The target is an ABM domain-containing protein from Fictibacillus.

Target sequence: MKTYITYGTTDYLSSHQEKYNQALLLEGDSNSALVYETDGENPFTEKHEYDVINQRGSLSGAGFVVMNHVPVTEDGRSLFEERFQNRAGLVESEPGFIGIRVLRPLHQDPYIIMTLWNSHADFINWQQSKAYEEAHKDRGTSKGLPETLFSGKSFVKEYMVVQ

Starting binder sequence: MKKSELTEITEDSFDELFFFAGGESSEEGEVVEDLKLYQASENDNFTLYYTDDGNYYIKYSEAFKKLINR

Co-folded model of the target and the binder:
Amino acid sequence: MKTYITYGTTDYLSSHQEKYNQALLLEGDSNSALVYETDGENPFTEKHEYDVINQRGSLSGAGFVVMNHVPVTEDGRSLFEERFQNRAGLVESEPGFIGIRVLRPLHQDPYIIMTLWNSHADFINWQQSKAYEEAHKDRGTSKGLPETLFSGKSFVKEYMVVQ
Amino acid sequence: MKKSELTEITEDSFDELFFFAGGESSEEGEVVEDLKLYQASENDNFTLYYTDDGNYYIKYSEAFKKLINR
Repeated sequence: MKTYITYGTTDYLSSHQEKYNQALLLEGDSNSALVYETDGENPFTEKHEYDVINQRGSLSGAGFVVMNHVPVTEDGRSLFEERFQNRAGLVESEPGFIGIRVLRPLHQDPYIIMTLWNSHADFINWQQSKAYEEAHKDRGTSKGLPETLFSGKSFVKEYMVVQ
Repeated sequence: MKKSELTEITEDSFDELFFFAGGESSEEGEVVEDLKLYQASENDNFTLYYTDDGNYYIKYSEAFKKLINR
């Protein structure tokens, strides 16, 4: 399973979405994204190409999407993927959760952790509820993150689903 | 920022918030008293930090503290 992404204005991407009617059109503040999940070839000119290394739920039915972009060094890929695979969190059980995709880049792009929510409000409720719970949890020991894990700044993009 | 503004959290809590809330990270460490902190995420409710030797912290925004009465 592969994911291909192309970025642009909503109007430009809408004409491409008509050609690829299963592609997900995401409208953002500064730029929009068209996300295509397939076993086939990349239909886009841009080479934002990913292996789907973890998935749950559907790409359909969502109203709001979060993409967390995490630049990881080549040497840090295994540790990053291990941390994600071994997480104990259960975001998948939260009200309004629709789906998750972890996207491993084939080229120089950051990893993307994409979560799909029924609404923006469901995401905000989770974020606030989780932060509140963490303020009141018992503490344990943990392993550190080496600063050499990351190859640049991580950042998040939030989108409204157009469909 | 003061160390007293930070709440230590578990790795599991940090990973959940970091992976799924996301946000802007920093490339440079910031020294706060005896800590060298790297920002992992920031949003309207909190900022996440980590150290390279295995400690994780959250700093709640003033707006969020008022929401939870802290």

All structures and binding outcomes here are computed predictions, not laboratory measurements.

## Variant 1: Tyr60Lys

Binder Tyr60, on strand 4, lies against target Ala131 and Ala135 and hydrogen-bonds to both backbones. The Tyr60Lys variant is predicted to bind more strongly than the starting design. Lysine keeps Ala131 and reaches target Tyr132, while binder Glu8 pairs with the Ala135 backbone, perhaps using room the ring vacated. This becomes the current lead.

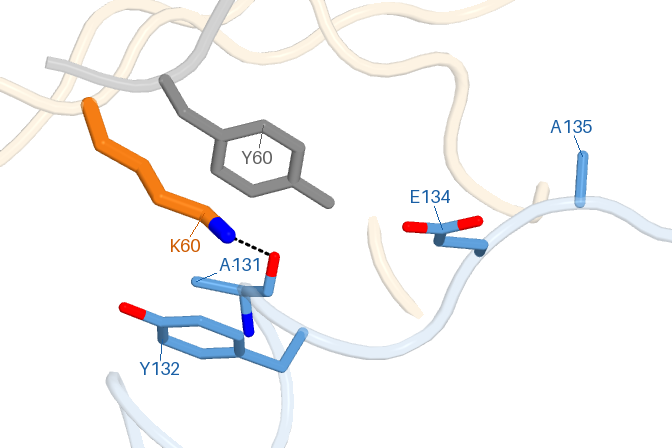
Tyr60Lys, with the old side chain gray, the new one orange, and target Ala131, Tyr132 and Ala135 blue. Dashes in these pictures mark polar contacts in a single prediction; a bond that most other predictions lack is treated as absent in the text.

## Variant 2: Ala21Phe

Binder Ala21, in helix 1, nestles against target Phe123, Trp126 and Gln127. Modelled binding by the Ala21Phe variant trails that of the current lead. The ring adds target Lys130, but the binder shifts, suggesting that this spot cannot comfortably hold the bulk.

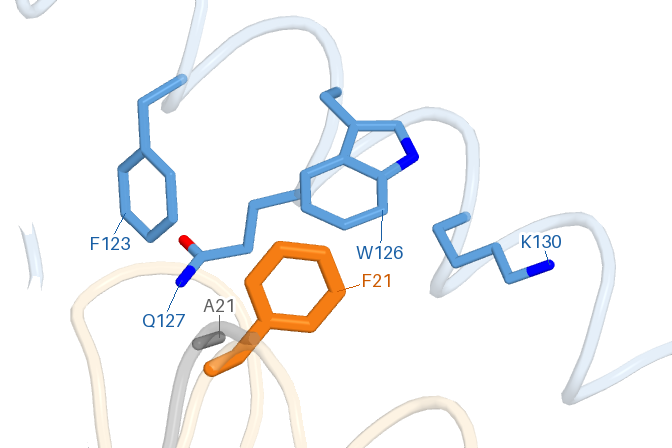
Ala21Phe beside target Phe123, Trp126, Gln127 and Lys130.

## Variant 3: Asp15Tyr/Ser25Thr/Phe46Leu

Binder Asp15 (helix 1) forms a salt bridge with target Arg83, Ser25 (loop) hydrogen-bonds to target Ser154, and Phe46 (strand 3) touches target Gln127. Incorporating Asp15Tyr/Ser25Thr/Phe46Leu is expected to reduce affinity sharply. Tyr15 still hydrogen-bonds to Arg83 and Leu46 keeps Gln127, but the charge pairing and the Ser154 bonds disappear. Either loss could matter.

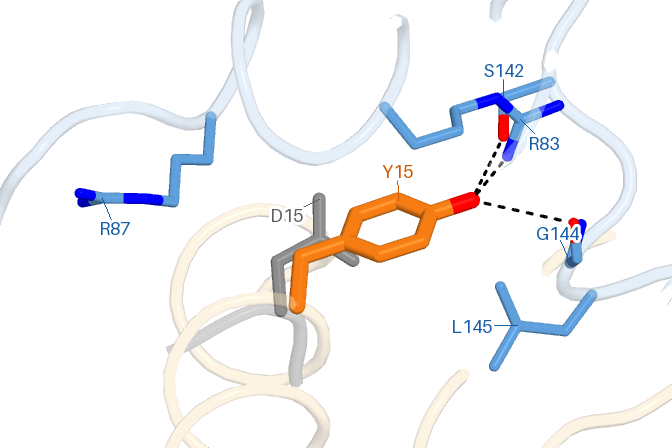
Asp15Tyr beside target Arg83, Ser142 and Leu145.

## Variant 4: Tyr38Phe

Binder Tyr38, on strand 2, only grazes target Glu147. Tyr38Phe has essentially no effect on predicted binding. The ring settles against Glu147, and the hydroxyl seems dispensable. The current lead stays.

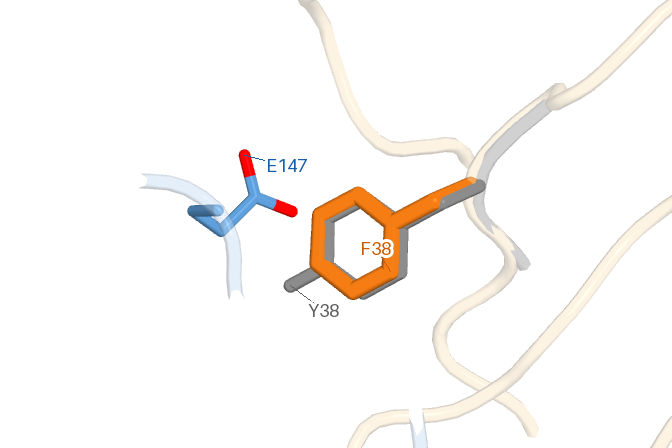
Tyr38Phe beside target Glu147.

## Variant 5: Tyr50His

Binder Tyr50, on strand 3, rests on target Leu145. With Tyr50His included, the binder is expected to track the current lead closely. Histidine keeps Leu145 and adds target Gly144, so a smaller ring apparently suffices. The change is not kept.

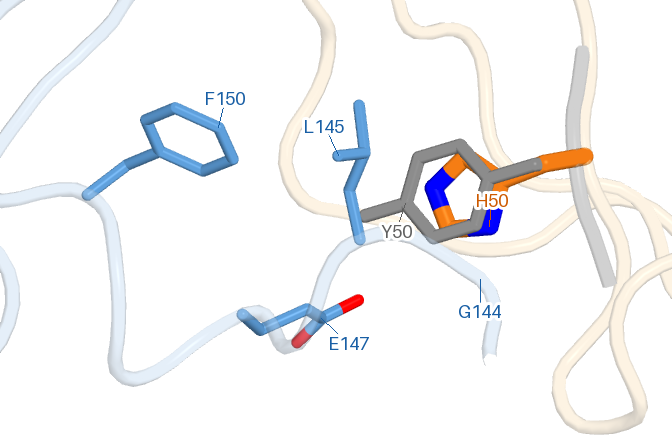
Tyr50His beside target Gly144 and Leu145.

## Variant 6: Glu8Leu/Glu24Val/Tyr56Trp

In the binder's loops, Glu8 pairs with the backbone of target Ala135 and Glu24 skims target Lys153 through Phe155. Binder Tyr56 (strand 4) hydrogen-bonds to target Arg83 and the Lys143 backbone. The computed verdict on Glu8Leu/Glu24Val/Tyr56Trp is a large loss. Leu8 preserves its pairing, Val24 takes over target Ser154 from binder Ser25, and Trp56 makes neither hydrogen bond. The missing hydroxyl or the rearranged loop may be responsible.

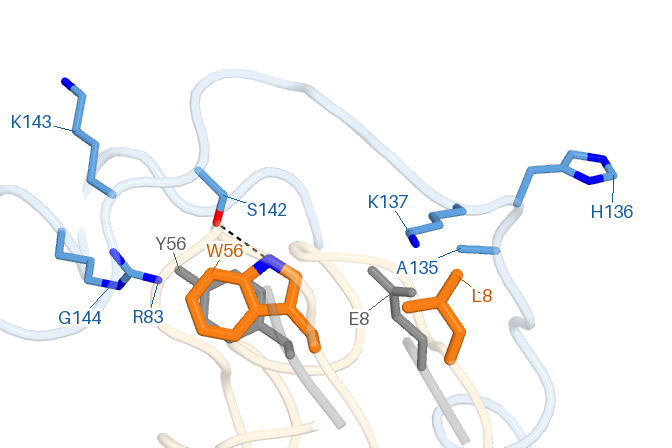
Tyr56Trp and Glu8Leu with target Arg83, Ala135 and Lys143.

## Variant 7: Ile9Thr

Binder Ile9, in a loop, brushes target Ala131 and Glu133 through Ala135. The Ile9Thr variant is predicted to bind on par with the current lead. Threonine stays equally peripheral, which probably explains the tolerance, and is not carried forward.

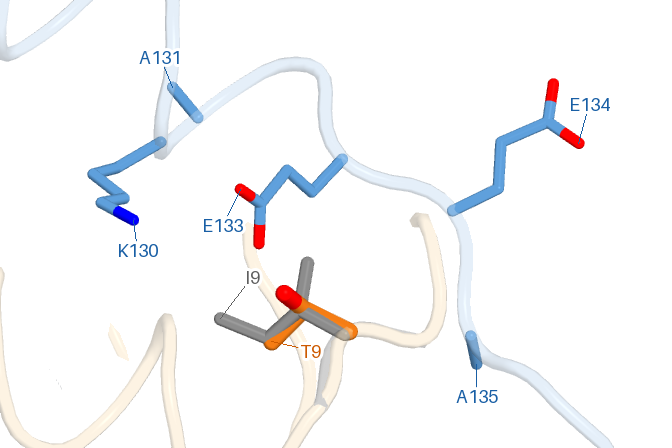
Ile9Thr near target Lys130, Glu133 and Ala135.

## Variant 8: Glu11Ala/Ile58Lys

Binder Glu11 (helix 1) hydrogen-bonds to target Ser142, and Ile58 (strand 4) contacts target Ala131. Modelled binding by Glu11Ala/Ile58Lys falls far behind the current lead. No reliable arrangement of the complex emerges, so new contacts are unknown. Removing a polar anchor and putting charge at a nonpolar contact are both plausible causes.

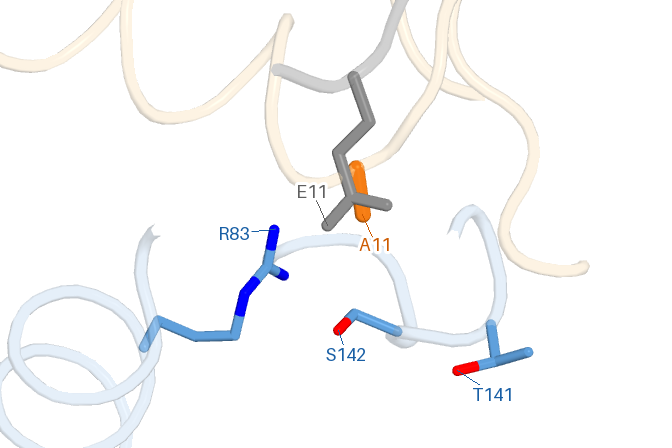
Glu11Ala near target Arg83, Thr141 and Ser142.

## Variant 9: Phe19Met/Thr51Asp

Binder Phe19 (helix 1) sits among target Phe80, Arg83, Phe84 and Ile113, while binder Thr51 (strand 3) hardly reaches target Gly144. Incorporating Phe19Met/Thr51Asp is expected to reduce affinity. Met19 loses Phe80, and Asp51 finds no lasting partner. A flexible chain probably fills this aromatic pocket less well than a ring, though Asp51 may contribute.

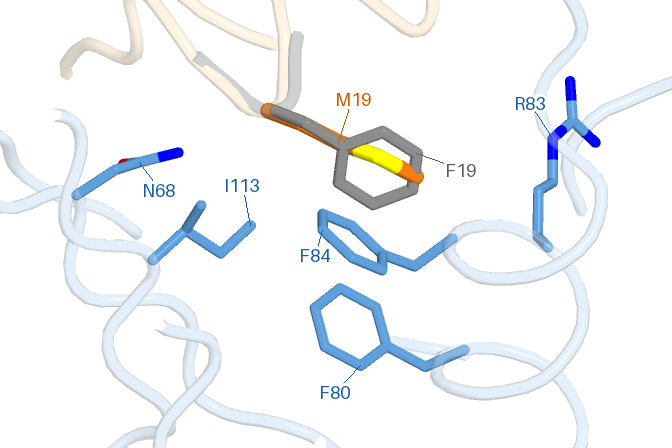
Phe19Met among target Phe80, Arg83, Phe84 and Ile113.

## Variant 10: Glu16Tyr

Binder Glu16, in helix 1, forms a salt bridge with target Arg87 and hydrogen-bonds to the Val91 backbone. Glu16Tyr weakens predicted binding. Tyrosine bonds to target Leu90, Glu94 and Trp126, but the salt bridge goes, as does binder Glu8's backbone pairing. The new contacts apparently fail to repay those displaced.

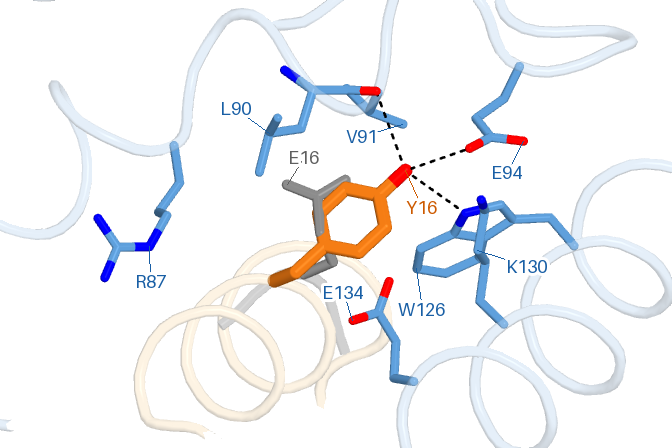
Glu16Tyr among target Arg87, Leu90, Glu94 and Trp126.

## Variant 11: Glu8Tyr

Binder Glu8 lies against target Ala135, bonded backbone to backbone. With Glu8Tyr included, predicted binding stays close to that of the current lead. Tyrosine still touches Ala135 without the hydrogen bond, suggesting that this bond is not essential. Glu8 stays.

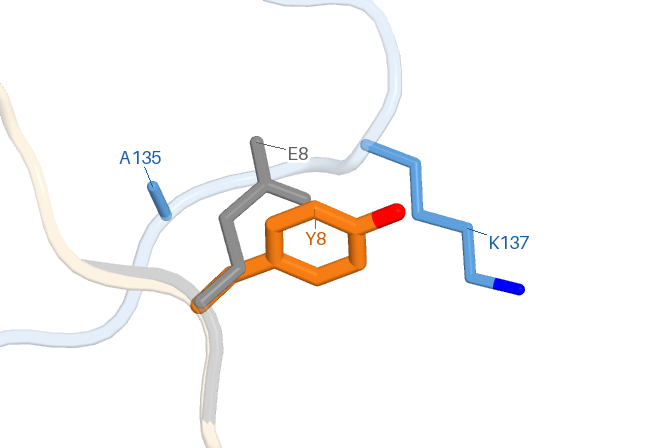
Glu8Tyr beside target Ala135 and Lys137.

## Variant 12: Phe14Gln/Phe19Trp/Phe46Tyr

Binder Phe14 (helix 1) covers target Leu145, Phe19 occupies the aromatic pocket, and Phe46 meets target Gln127. For Phe14Gln/Phe19Trp/Phe46Tyr, the computed verdict is a large loss. The binder cannot be placed with confidence. Glutamine may sacrifice a hydrophobic contact and tryptophan may overfill the pocket, but no contacts are available to check this.

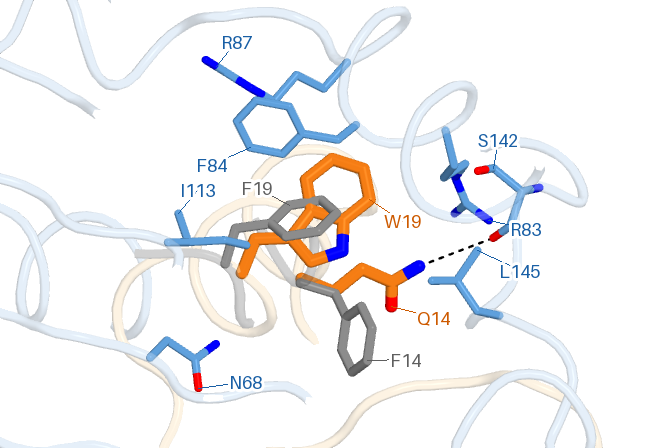
Phe19Trp and Phe14Gln with target Phe84, Ile113 and Leu145.

## Variant 13: Leu17Ile/Glu27Ser

Binder Leu17 (helix 1) touches target Trp126, Gln127, Lys130 and Ala131, and binder Glu27 (loop) touches target Lys153. The Leu17Ile/Glu27Ser variant is predicted to bind more strongly than the current lead. Ile17 switches to target Tyr132, Ser27 just reaches target Glu147, and binder Thr10 pairs with the backbone of target Glu133. Isoleucine's earlier branching may help the Tyr132 loop settle differently, though neither change is isolated. Both are carried forward.

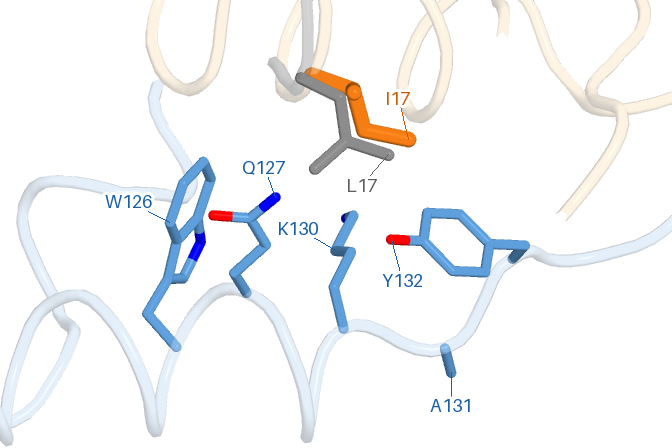
Leu17Ile among target Trp126, Lys130 and Tyr132.

## Variant 14: Lys3Leu/Tyr38Phe/Phe46Val

Binder Lys3, near the N-terminus, has no stable target partner. Tyr38 now hydrogen-bonds to target Glu147, and Phe46 still meets target Gln127. Incorporating Lys3Leu/Tyr38Phe/Phe46Val is expected to boost affinity. Leu3 remains unengaged, Phe38 leans on Glu147, and Val46 joins Ile17 at target Tyr132, although Thr10's backbone pairing lapses. Since Tyr38Phe alone is neutral in an earlier background, aliphatic packing around Tyr132 is a plausible but unproven explanation. All three changes enter the current lead.

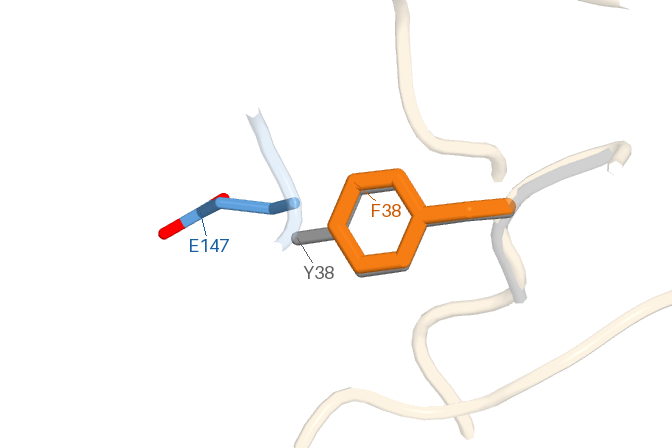
Tyr38Phe next to target Glu147.

## Variant 15: Glu11Gln/Val46Leu

Binder Glu11 touches target Arg83 and hydrogen-bonds to Ser142, while binder Val46 contacts target Tyr132. Modelled binding by Glu11Gln/Val46Leu trails the current lead by a wide margin. Gln11 keeps Arg83 but loses the bond, and Leu46 leaves Tyr132 for a glancing contact with target Gln127. Lost charge near the arginine, poorer packing, or both could explain this.

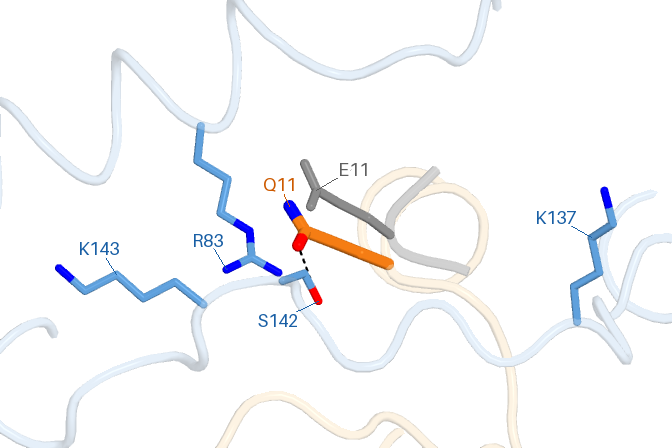
Glu11Gln beside target Arg83 and Ser142.

## Variant 16: Ile17Leu/Ser25Asn

Binder Ile17 rests on target Tyr132, and binder Ser25 touches target Phe150 while hydrogen-bonding to Gly152 and Ser154. Ile17Leu/Ser25Asn weakens predicted binding. Leu17 returns to target Gln127 and Lys130. Asn25 keeps both bonding partners but leaves Phe150, and binder Glu24 loses its salt bridge to target Lys153. Either site may account for the decline.

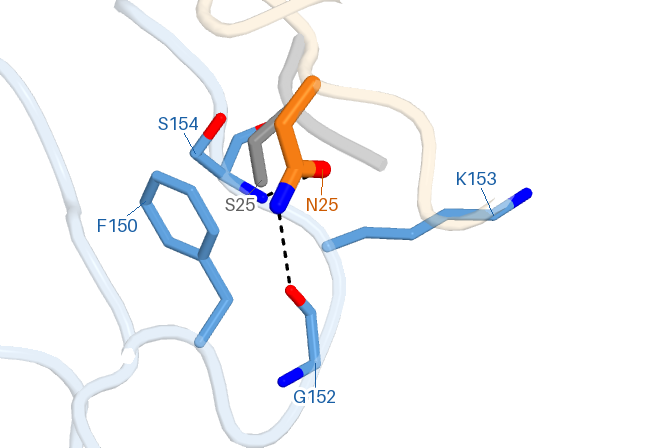
Ser25Asn beside target Phe150, Gly152, Lys153 and Ser154.

## Variant 17: Phe18Leu/Val46Ala

Binder Phe18 (helix 1) contacts target Phe80 and Phe150, and binder Val46 meets target Tyr132. With Phe18Leu/Val46Ala included, the binder is expected to underperform the current lead substantially. Leu18 retains a backbone bond to target Asn68 but loses both rings, whereas Ala46 still reaches Tyr132. Lost aromatic packing seems the likelier cause, though the changes are not separated.

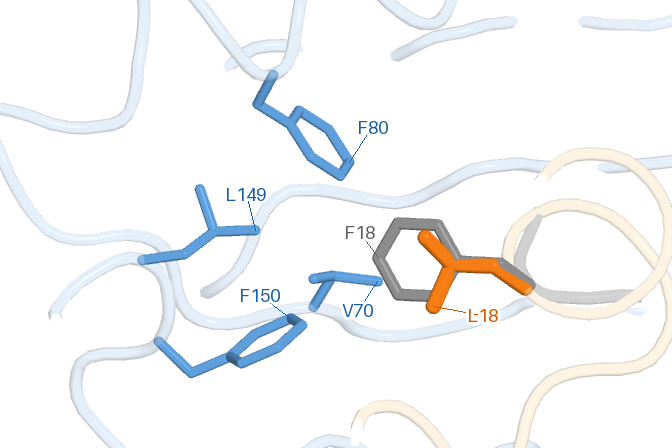
Phe18Leu among target Val70, Phe80 and Phe150.

## Variant 18: Phe20Leu/Glu24Ser/Phe38Tyr

Binder Phe20 (helix 1) fills a pocket of target Phe84, Arg87, Val91, Ile100, Ile113, Thr115 and Trp126. Binder Glu24 pairs with target Lys153, and Phe38 touches target Glu147. The computed verdict on Phe20Leu/Glu24Ser/Phe38Tyr is a large loss. The modelled complex is too uncertain to read contacts from. An underfilled pocket is a reasonable suspect, possibly compounded by the missing salt bridge.

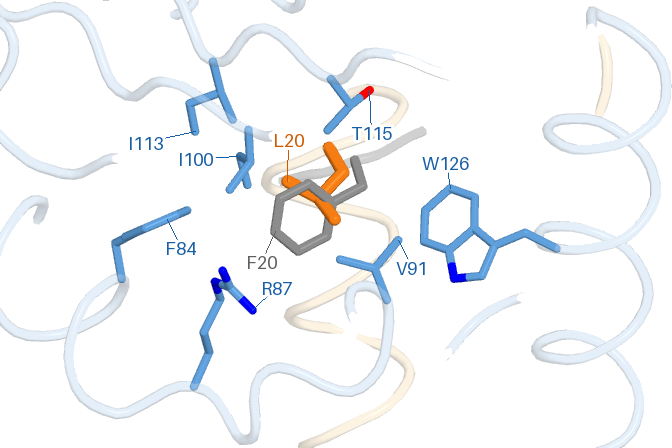
Phe20Leu among target Phe84, Val91, Ile100, Ile113 and Trp126.

## What the predictions favor

The best design is variant 14, carrying Lys3Leu/Leu17Ile/Glu27Ser/Tyr38Phe/Phe46Val/Tyr60Lys. Its interface is confidently modelled, and its predicted binding far exceeds that of the start.

Final binder sequence: MKLSELTEITEDSFDEIFFFAGGESSSEGEVVEDLKLFQASENDNVTLYYTDDGNYYIKKSEAFKKLINR

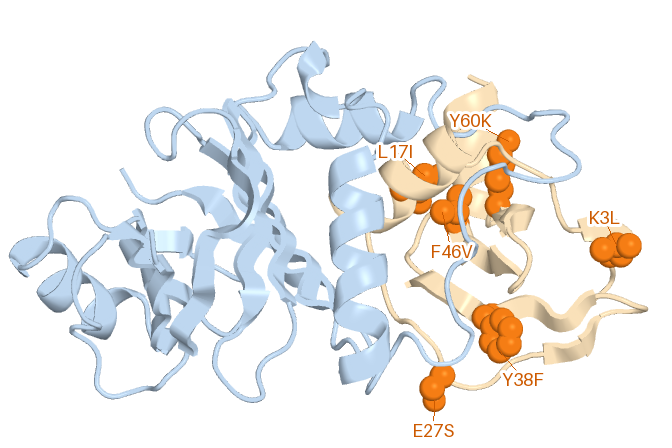
The final complex, with the target pale blue, the binder pale orange and changed side chains as orange spheres.

The predictions favor an interface built on binder helix 1, with Phe18, Phe19 and Phe20 in the target's hydrophobic pockets and a small residue at 21. Around this core, they favor acidic binder residues: Glu11 and Asp15 near target Arg83, and Glu16 at the backbone of target Leu90 and Val91. Binder Ser25 and Tyr56 supply hydrogen bonds. Lysine is preferred to tyrosine at binder position 60, and the branched Ile17 and Val46 appear to suit target Tyr132. Binder positions 8, 9, 38 and 50 tolerate the single changes tried.

The predictions disfavor aromatic bulk at binder positions 16 and 21. They also disfavor combinations that resize the core phenylalanines or remove the acids near target Arg83, although each change's share in those losses remains uncertain.